A lone tryptophan sits among the β-strands of this target, the small ribosomal subunit protein bS6 from an unclassified Candidatus Omnitrophota bacterium. The site around it mixes hydrophobic side chains with several arginines and takes in a neighboring loop and helix. The binder is a helical minibinder of 68 residues.

Target sequence: MEKYEGMLIVRPRLSEEDREKITKKIEQLITQEGGKVKNFQLWGERKLAQEIKKEKKGLYYLFHFSAEPQTIDKIRKGCRLEENILRLLIVRM

Starting binder: DEDEEYEELAERLIEKFGSDPESRVAILIVVLYAAELGEKDEELIAEFVRAYEEGDEEALRELFRRLQ

Every structure here is a prediction, and every verdict on binding is computed from those structures rather than measured.

At the start, binder helix 2 lies across the target's Met7, Trp43 and Leu89, helix 1 follows the strand from Leu89 to Arg92, and helices 3 and 4 reach Arg46. Each step makes mutations in the template, the best design so far. Mutations always refer to the binder.

## Step 1: Y6L and E36K

Y6L with E36K is strongly disfavored by the calculation. Binder Glu36 hydrogen-bonds to the backbone of target Ala49 and rests against Ala49 and Ile52; lysine keeps only the side contact with Ala49. A positive charge may suit this arginine-rich site poorly. Position 6 is marginal with either side chain, but its share cannot be separated. The binder's Asp3 also loses its salt bridge to target Arg80.

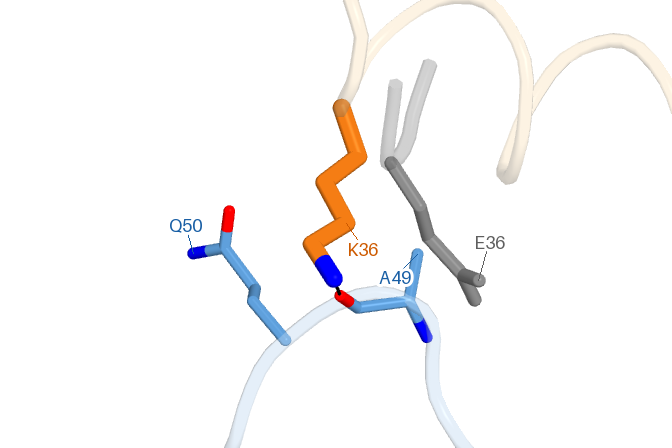
E36K beside target Ala49 and Gln50, with the old binder laid onto the new pose, the old side chain gray, the new one orange and target residues blue. Only one of the repeated predictions is pictured each time, with dashes for its possible hydrogen bonds; some don't hold up in repeat predictions, and the text doesn't count them.

## Step 2: D3Q and L32W

With D3Q and L32W, the modelled interaction gets much weaker, and the binder cannot be placed reliably. In the template, Asp3 pairs with target Arg80, while Leu32 nestles among target Met7, Ile9, Arg87 and Leu89. Glutamine gives up the charge, and tryptophan is probably too bulky for that space. Either could be responsible.

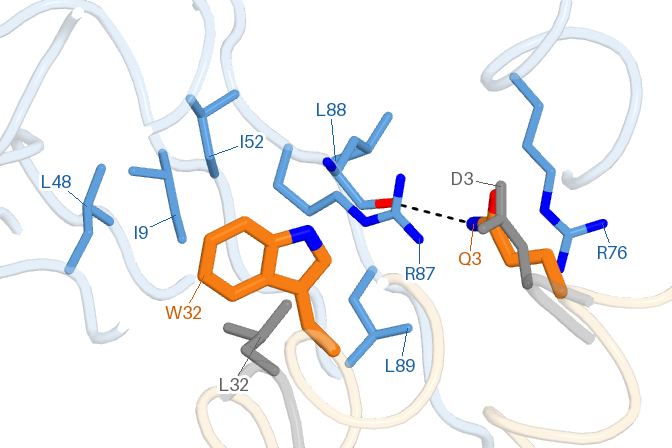
L32W and D3Q, with target residues including Ile9, Arg76, Arg87 and Leu89.

## Step 3: L28I and L32A

The variant carrying L28I and L32A is predicted to bind far more weakly. No dependable complex emerges. The two binder leucines, a helical turn apart, together cover target Met7 and Leu89. Alanine would leave much of that hydrophobic surface bare, and isoleucine, which branches close to the backbone, may fit it less well.

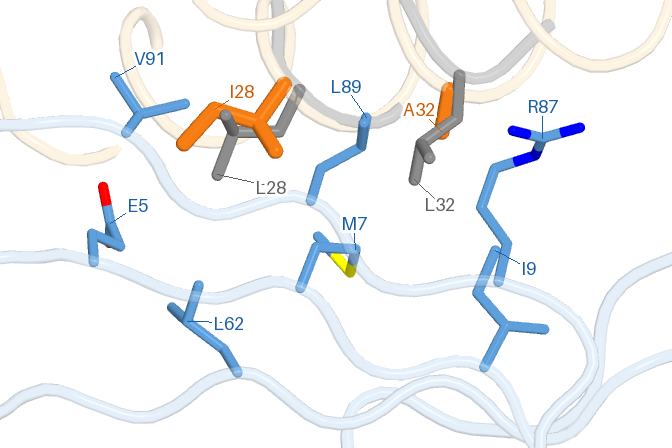
L28I and L32A, with target residues including Met7, Ile9, Leu89 and Val91.

## Step 4: E7K and E11T

E7K plus E11T is far inferior by the score, and its placement is uncertain. Binder Glu7 forms a salt bridge with target Arg76 and a hydrogen bond to the Ile90 backbone, while Glu11 bonds to the Arg92 backbone. Lysine would face Arg76 with a like charge, and threonine may be too short to stand in for Glu11.

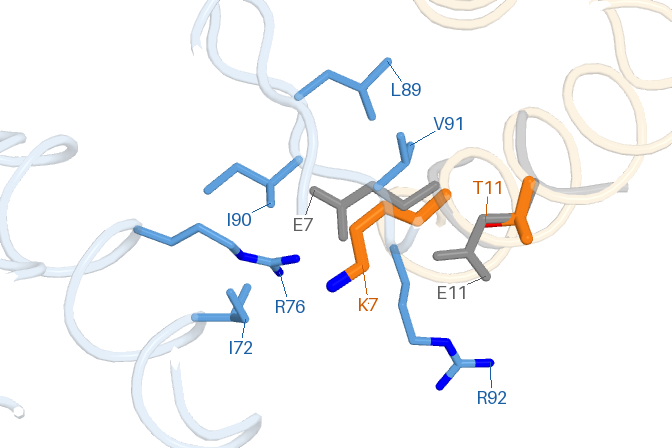
E7K and E11T, with target residues including Arg76, Ile90, Val91 and Arg92.

## Step 5: E11L and R24N

The calculation heavily disfavors E11L with R24N and yields no trustworthy arrangement of the chains. Leucine's side chain cannot make the hydrogen bond from binder position 11 to target Arg92. The short, neutral asparagine cannot replace the salt bridge between binder Arg24 and target Glu5. Losing both polar links plausibly leaves the helices poorly anchored.

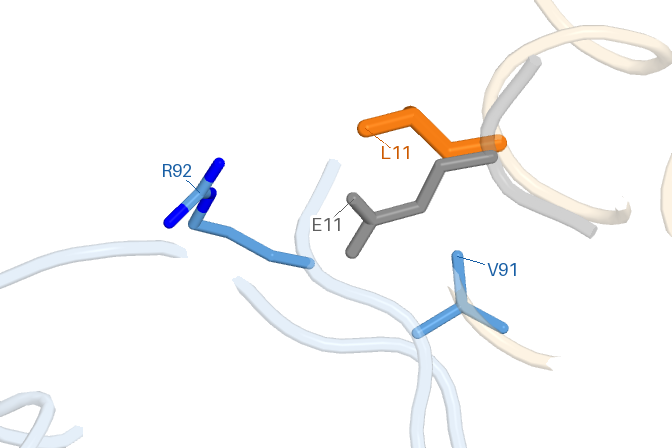
E11L next to target Val91 and Arg92.

## Step 6: E11L and L37V

Paired with L37V, E11L makes the modelled interaction weaker. Binder Leu11 still lies against target Val91 and Arg92, but without the hydrogen bond. Val37 only grazes target Gln50, where leucine reached both Ala49 and Gln50. The drop is smaller than in step 5, which suggests that R24N costs more than L37V in this background.

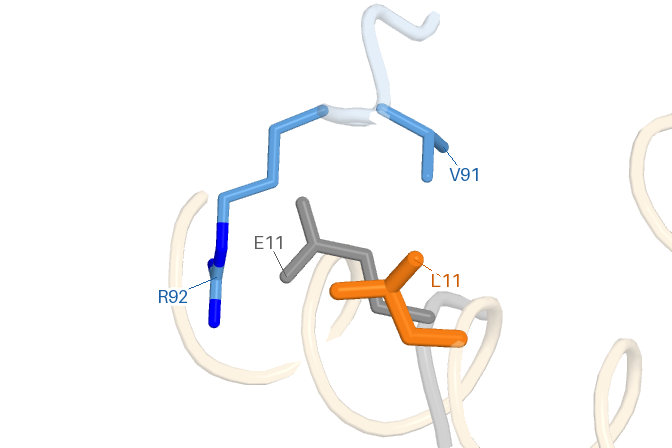
E11L alongside target Val91 and Arg92.

## Step 7: D1S and E36Q

D1S with E36Q is favored by the calculation. Binder Gln36 keeps the hydrogen bond to the target's Ala49 backbone, adds another to the Gln50 backbone and now touches Leu48. An amide can both donate and accept hydrogen bonds, which suits an exposed loop backbone. Position 1 merely brushes target Arg80 before and after, so E36Q is the likelier cause, though it is not tested alone. Both mutations enter the template.

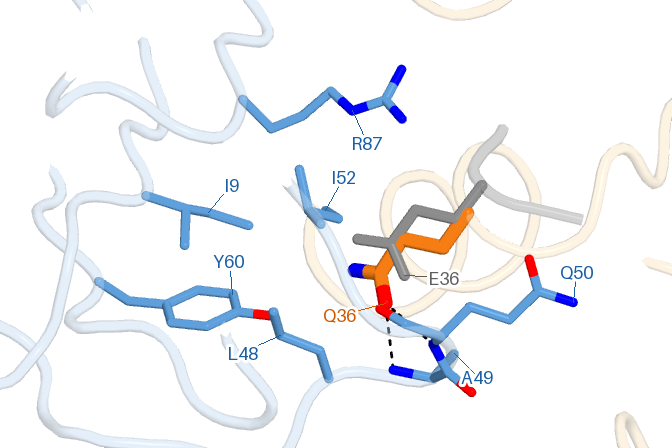
E36Q with target residues including Leu48, Ala49, Gln50 and Ile52.

## Step 8: E7D and P21L

With E7D and P21L, the design is predicted to bind more tightly. Binder Asp7 retains the salt bridge to target Arg76 and the hydrogen bond to the Ile90 backbone. Leu21 skims target Glu5, Trp43 and Leu62, where proline made no consistent contact. Binder Ala10 now meets Leu89 and Leu32 meets Tyr60, although Glu11 loses its bond to the Arg92 backbone. The shorter acid may let helix 1 sit closer, but credit cannot be assigned. Both mutations are carried forward.

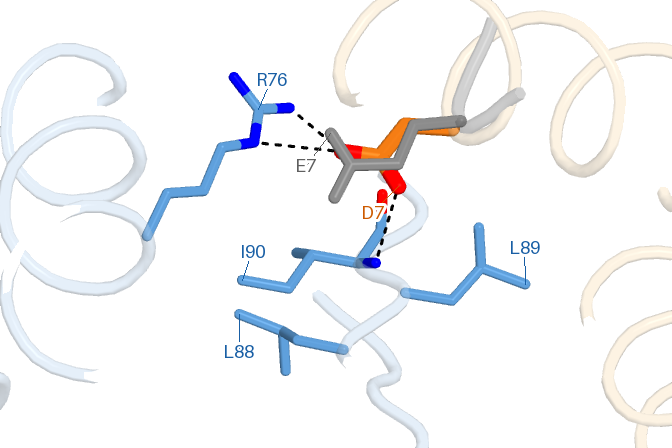
E7D with target Arg76, Leu88, Leu89 and Ile90.

## Step 9: D3E and I29E

D3E and I29E weaken the modelled interaction sharply, leaving the binder's position unresolved. D3E preserves the charge that pairs with target Arg80. I29E is the more drastic change, since binder Ile29 lies against target Met7 and Arg46. Burying a carboxylate beside methionine is probably costly, even with an arginine nearby.

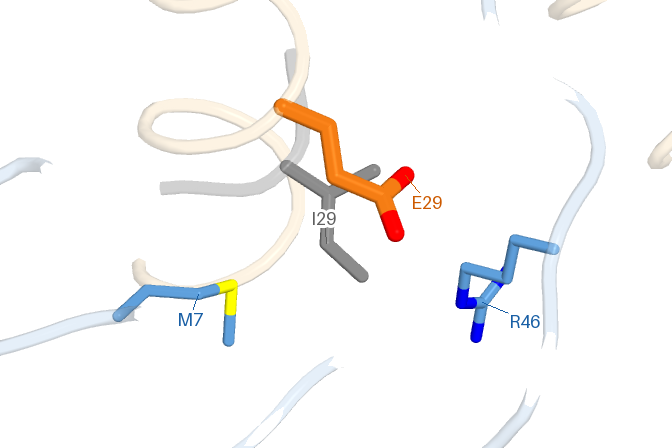
I29E near target Met7 and Arg46, with the variant laid onto the earlier design's pose.

## Step 10: D7L and Y33F

The combination of D7L and Y33F is strongly disfavored by the calculation. It has no credible docked structure. Leucine lacks the carboxylate that ties binder position 7 to target Arg76 and Ile90. Phenylalanine lacks the hydroxyl with which binder Tyr33 can bond to the target's Lys47 backbone. Hydrophobic bulk apparently does not make up for these polar groups.

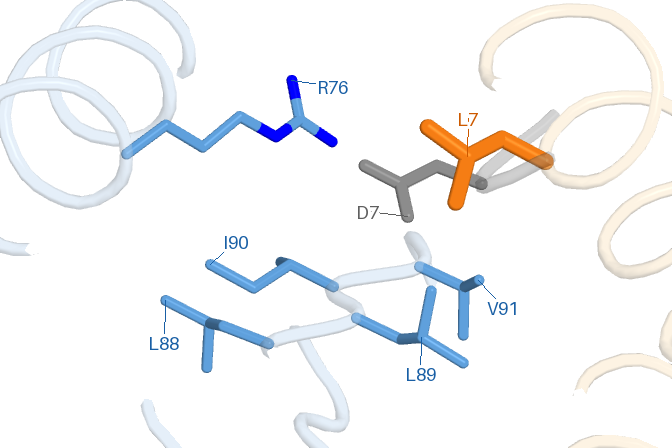
D7L with target residues including Arg76, Leu89 and Ile90.

## Step 11: A10P and L28A

Predicted binding is much weaker with A10P and L28A, and the model settles on no reliable complex. Binder Ala10 touches target Leu89 from within helix 1, which proline is likely to kink. Alanine at position 28 would give up most of leucine's reach toward target Glu5, Met7, Leu89 and Val91.

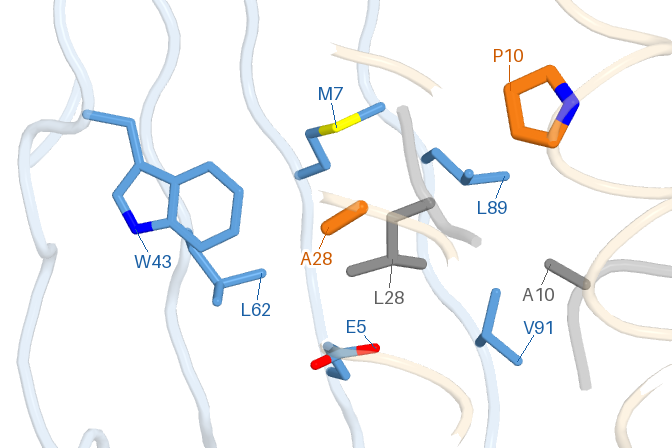
L28A and A10P, with target residues including Glu5, Met7, Leu89 and Val91.

## Step 12: D7H and I29M

By the score, D7H with I29M is far inferior to the template. Binder His7 hydrogen-bonds to target Arg76, but the salt bridge and the link to Ile90 disappear, and binder Glu4 also loses its bridge to Arg76. Met29 stays on target Met7 and trades Arg46 for Trp43 and Tyr60. Since position 29 remains well surrounded, the lost acid seems the likelier problem.

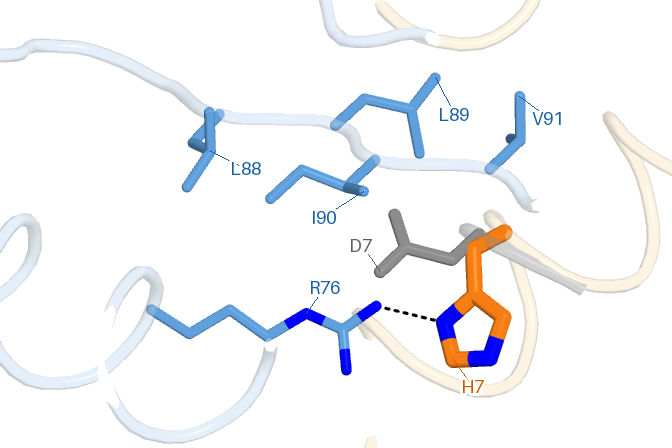
D7H with target residues including Arg76, Ile90 and Val91.

## Step 13: L32F and Y52L

L32F together with Y52L gives a much weaker modelled interaction, with no well-defined placement. Binder Leu32 fits among target Met7, Ile9, Tyr60 and Leu89, where a rigid ring may be hard to accommodate, as suspected for tryptophan. Y52L also removes the binder hydroxyl that bonds to target Arg46, so the ring alone cannot be blamed.

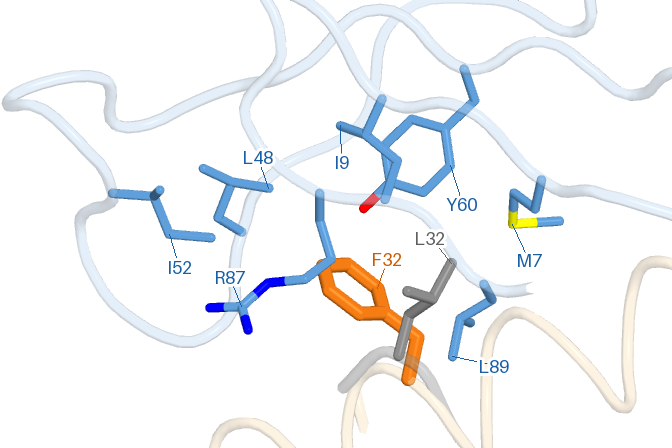
L32F with target residues including Met7, Ile9, Tyr60 and Leu89.

## Step 14: E11I and Q36I

The calculation disfavors E11I and Q36I by a wide margin. Binder Ile11 keeps contact with target Val91 but loses the template's salt bridge to Arg92. Ile36 touches target Ala49, Gln50, Ile52 and Arg87, yet makes none of glutamine's hydrogen bonds to the loop backbone. Both positions stay in contact, which suggests that the missing polar bonds matter more than coverage.

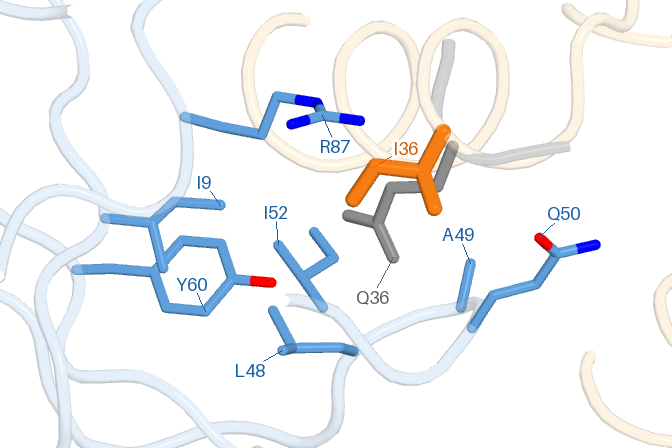
Q36I with target residues including Ala49, Gln50, Ile52 and Arg87.

## Step 15: L21Y and L28G

A design with L21Y and L28G is expected to bind far more weakly. Binder Tyr21 gains a firmer contact with target Leu62. Gly28, however, hardly reaches target Met7 and Leu89 and loses Glu5 and Val91 entirely. Glycine probably leaves a hollow in the middle of the interface and also destabilizes helix 2.

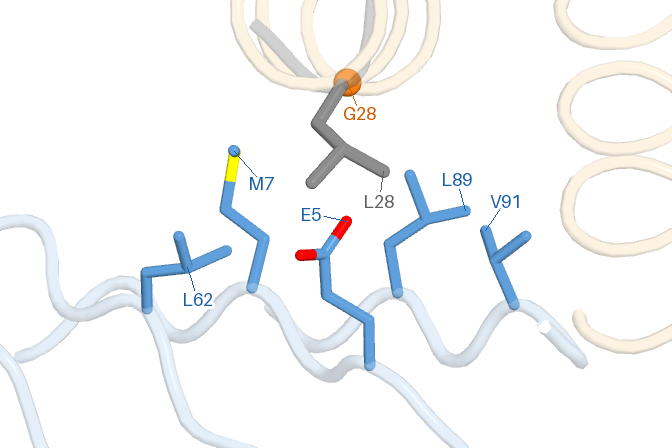
L28G with target Glu5, Met7, Leu62, Leu89 and Val91.

## Step 16: L21M and Q36Y

Under L21M and Q36Y, the modelled interaction gets far weaker and the docking becomes uncertain. Binder Leu21 has only glancing contacts to lose, whereas Gln36 is bonded to the backbone of target Ala49 and Gln50. Tyrosine is much larger and is unlikely to reproduce that amide geometry, making it the more plausible cause.

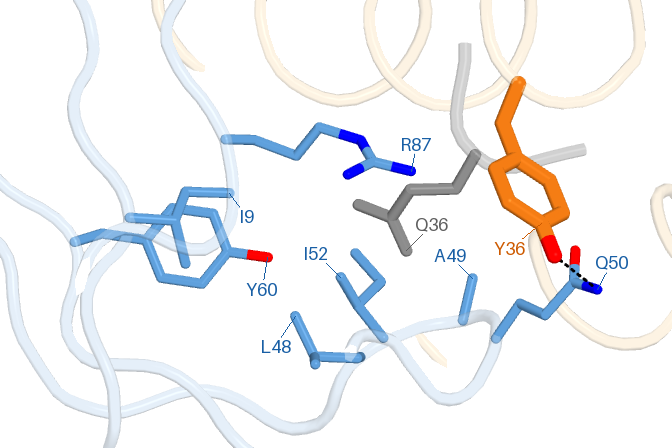
Q36Y with target residues including Leu48, Ala49, Gln50 and Ile52.

## Step 17: L21Q and L28M

L21Q with L28M is superior by the score. Binder Gln21 settles against target Leu62, and Met28 keeps Glu5, Met7 and Leu89 while releasing Val91. Binder Glu11 regains its hydrogen bond to the Arg92 backbone but loses its salt bridge, as does Glu4 with Arg76. Flexible methionine may adapt well to the sheet, though these mixed changes do not clearly explain the gain. Both mutations are kept.

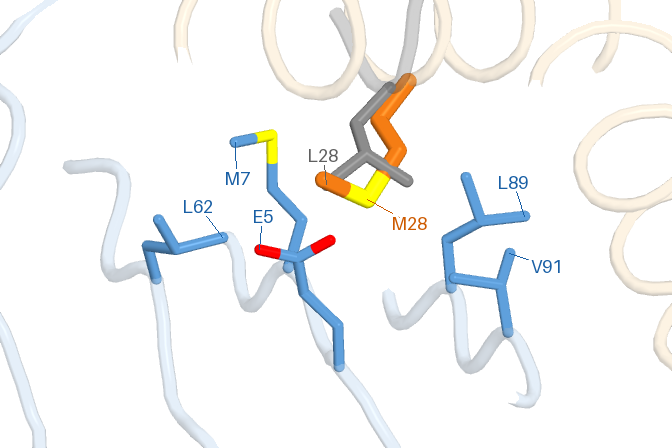
L28M with target Glu5, Met7, Leu62, Leu89 and Val91.

## What the target wants

The best design comes from step 17 and differs from the start by D1S, E7D, P21Q, L28M and E36Q. It is predicted to bind far more tightly than the starting binder, with a confidently modelled interface.

Final binder: SEDEEYDELAERLIEKFGSDQESRVAIMIVVLYAAQLGEKDEELIAEFVRAYEEGDEEALRELFRRLQ

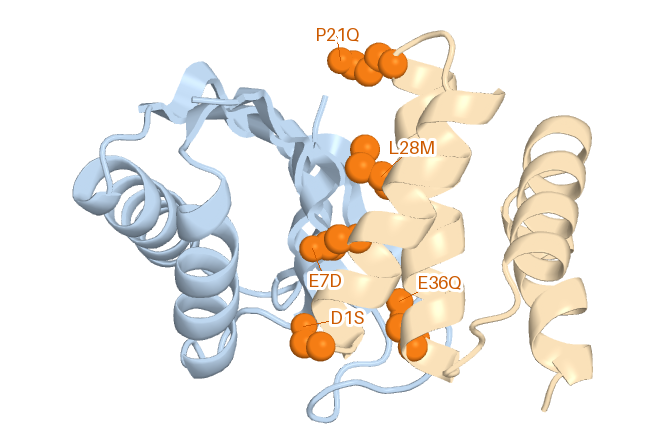
The whole final complex, with the target pale blue, the binder pale orange and side chains that differ from the start as orange spheres.

Because the mutations come in pairs, preferences at single positions are inferences. The predictions favor a hydrophobic center over target Met7, Ile9 and Leu89, with methionine or leucine at binder position 28, isoleucine at 29 and leucine at 32. Binder Val25 covers the neighboring Trp43, and glutamine at 21 is accommodated beside Leu62.

Around that center, the predictions favor matched polar groups. Acids at binder positions 3, 7 and 11 face target Arg80, Arg76 and the Ile90 to Arg92 backbone, and binder Arg24 answers target Glu5. Glutamine at 36 and tyrosine at 33 bond to the target backbone from Lys47 to Gln50, while binder Tyr52 and Glu57 hold target Arg46.

The changes to avoid, by these calculations, are very small residues at 28 or 32, aromatic rings at 32, a charge at 29, proline at 10, loss of the acid at 7 or 11 or of the arginine at 24, and lysine or bulky hydrophobic side chains at 36.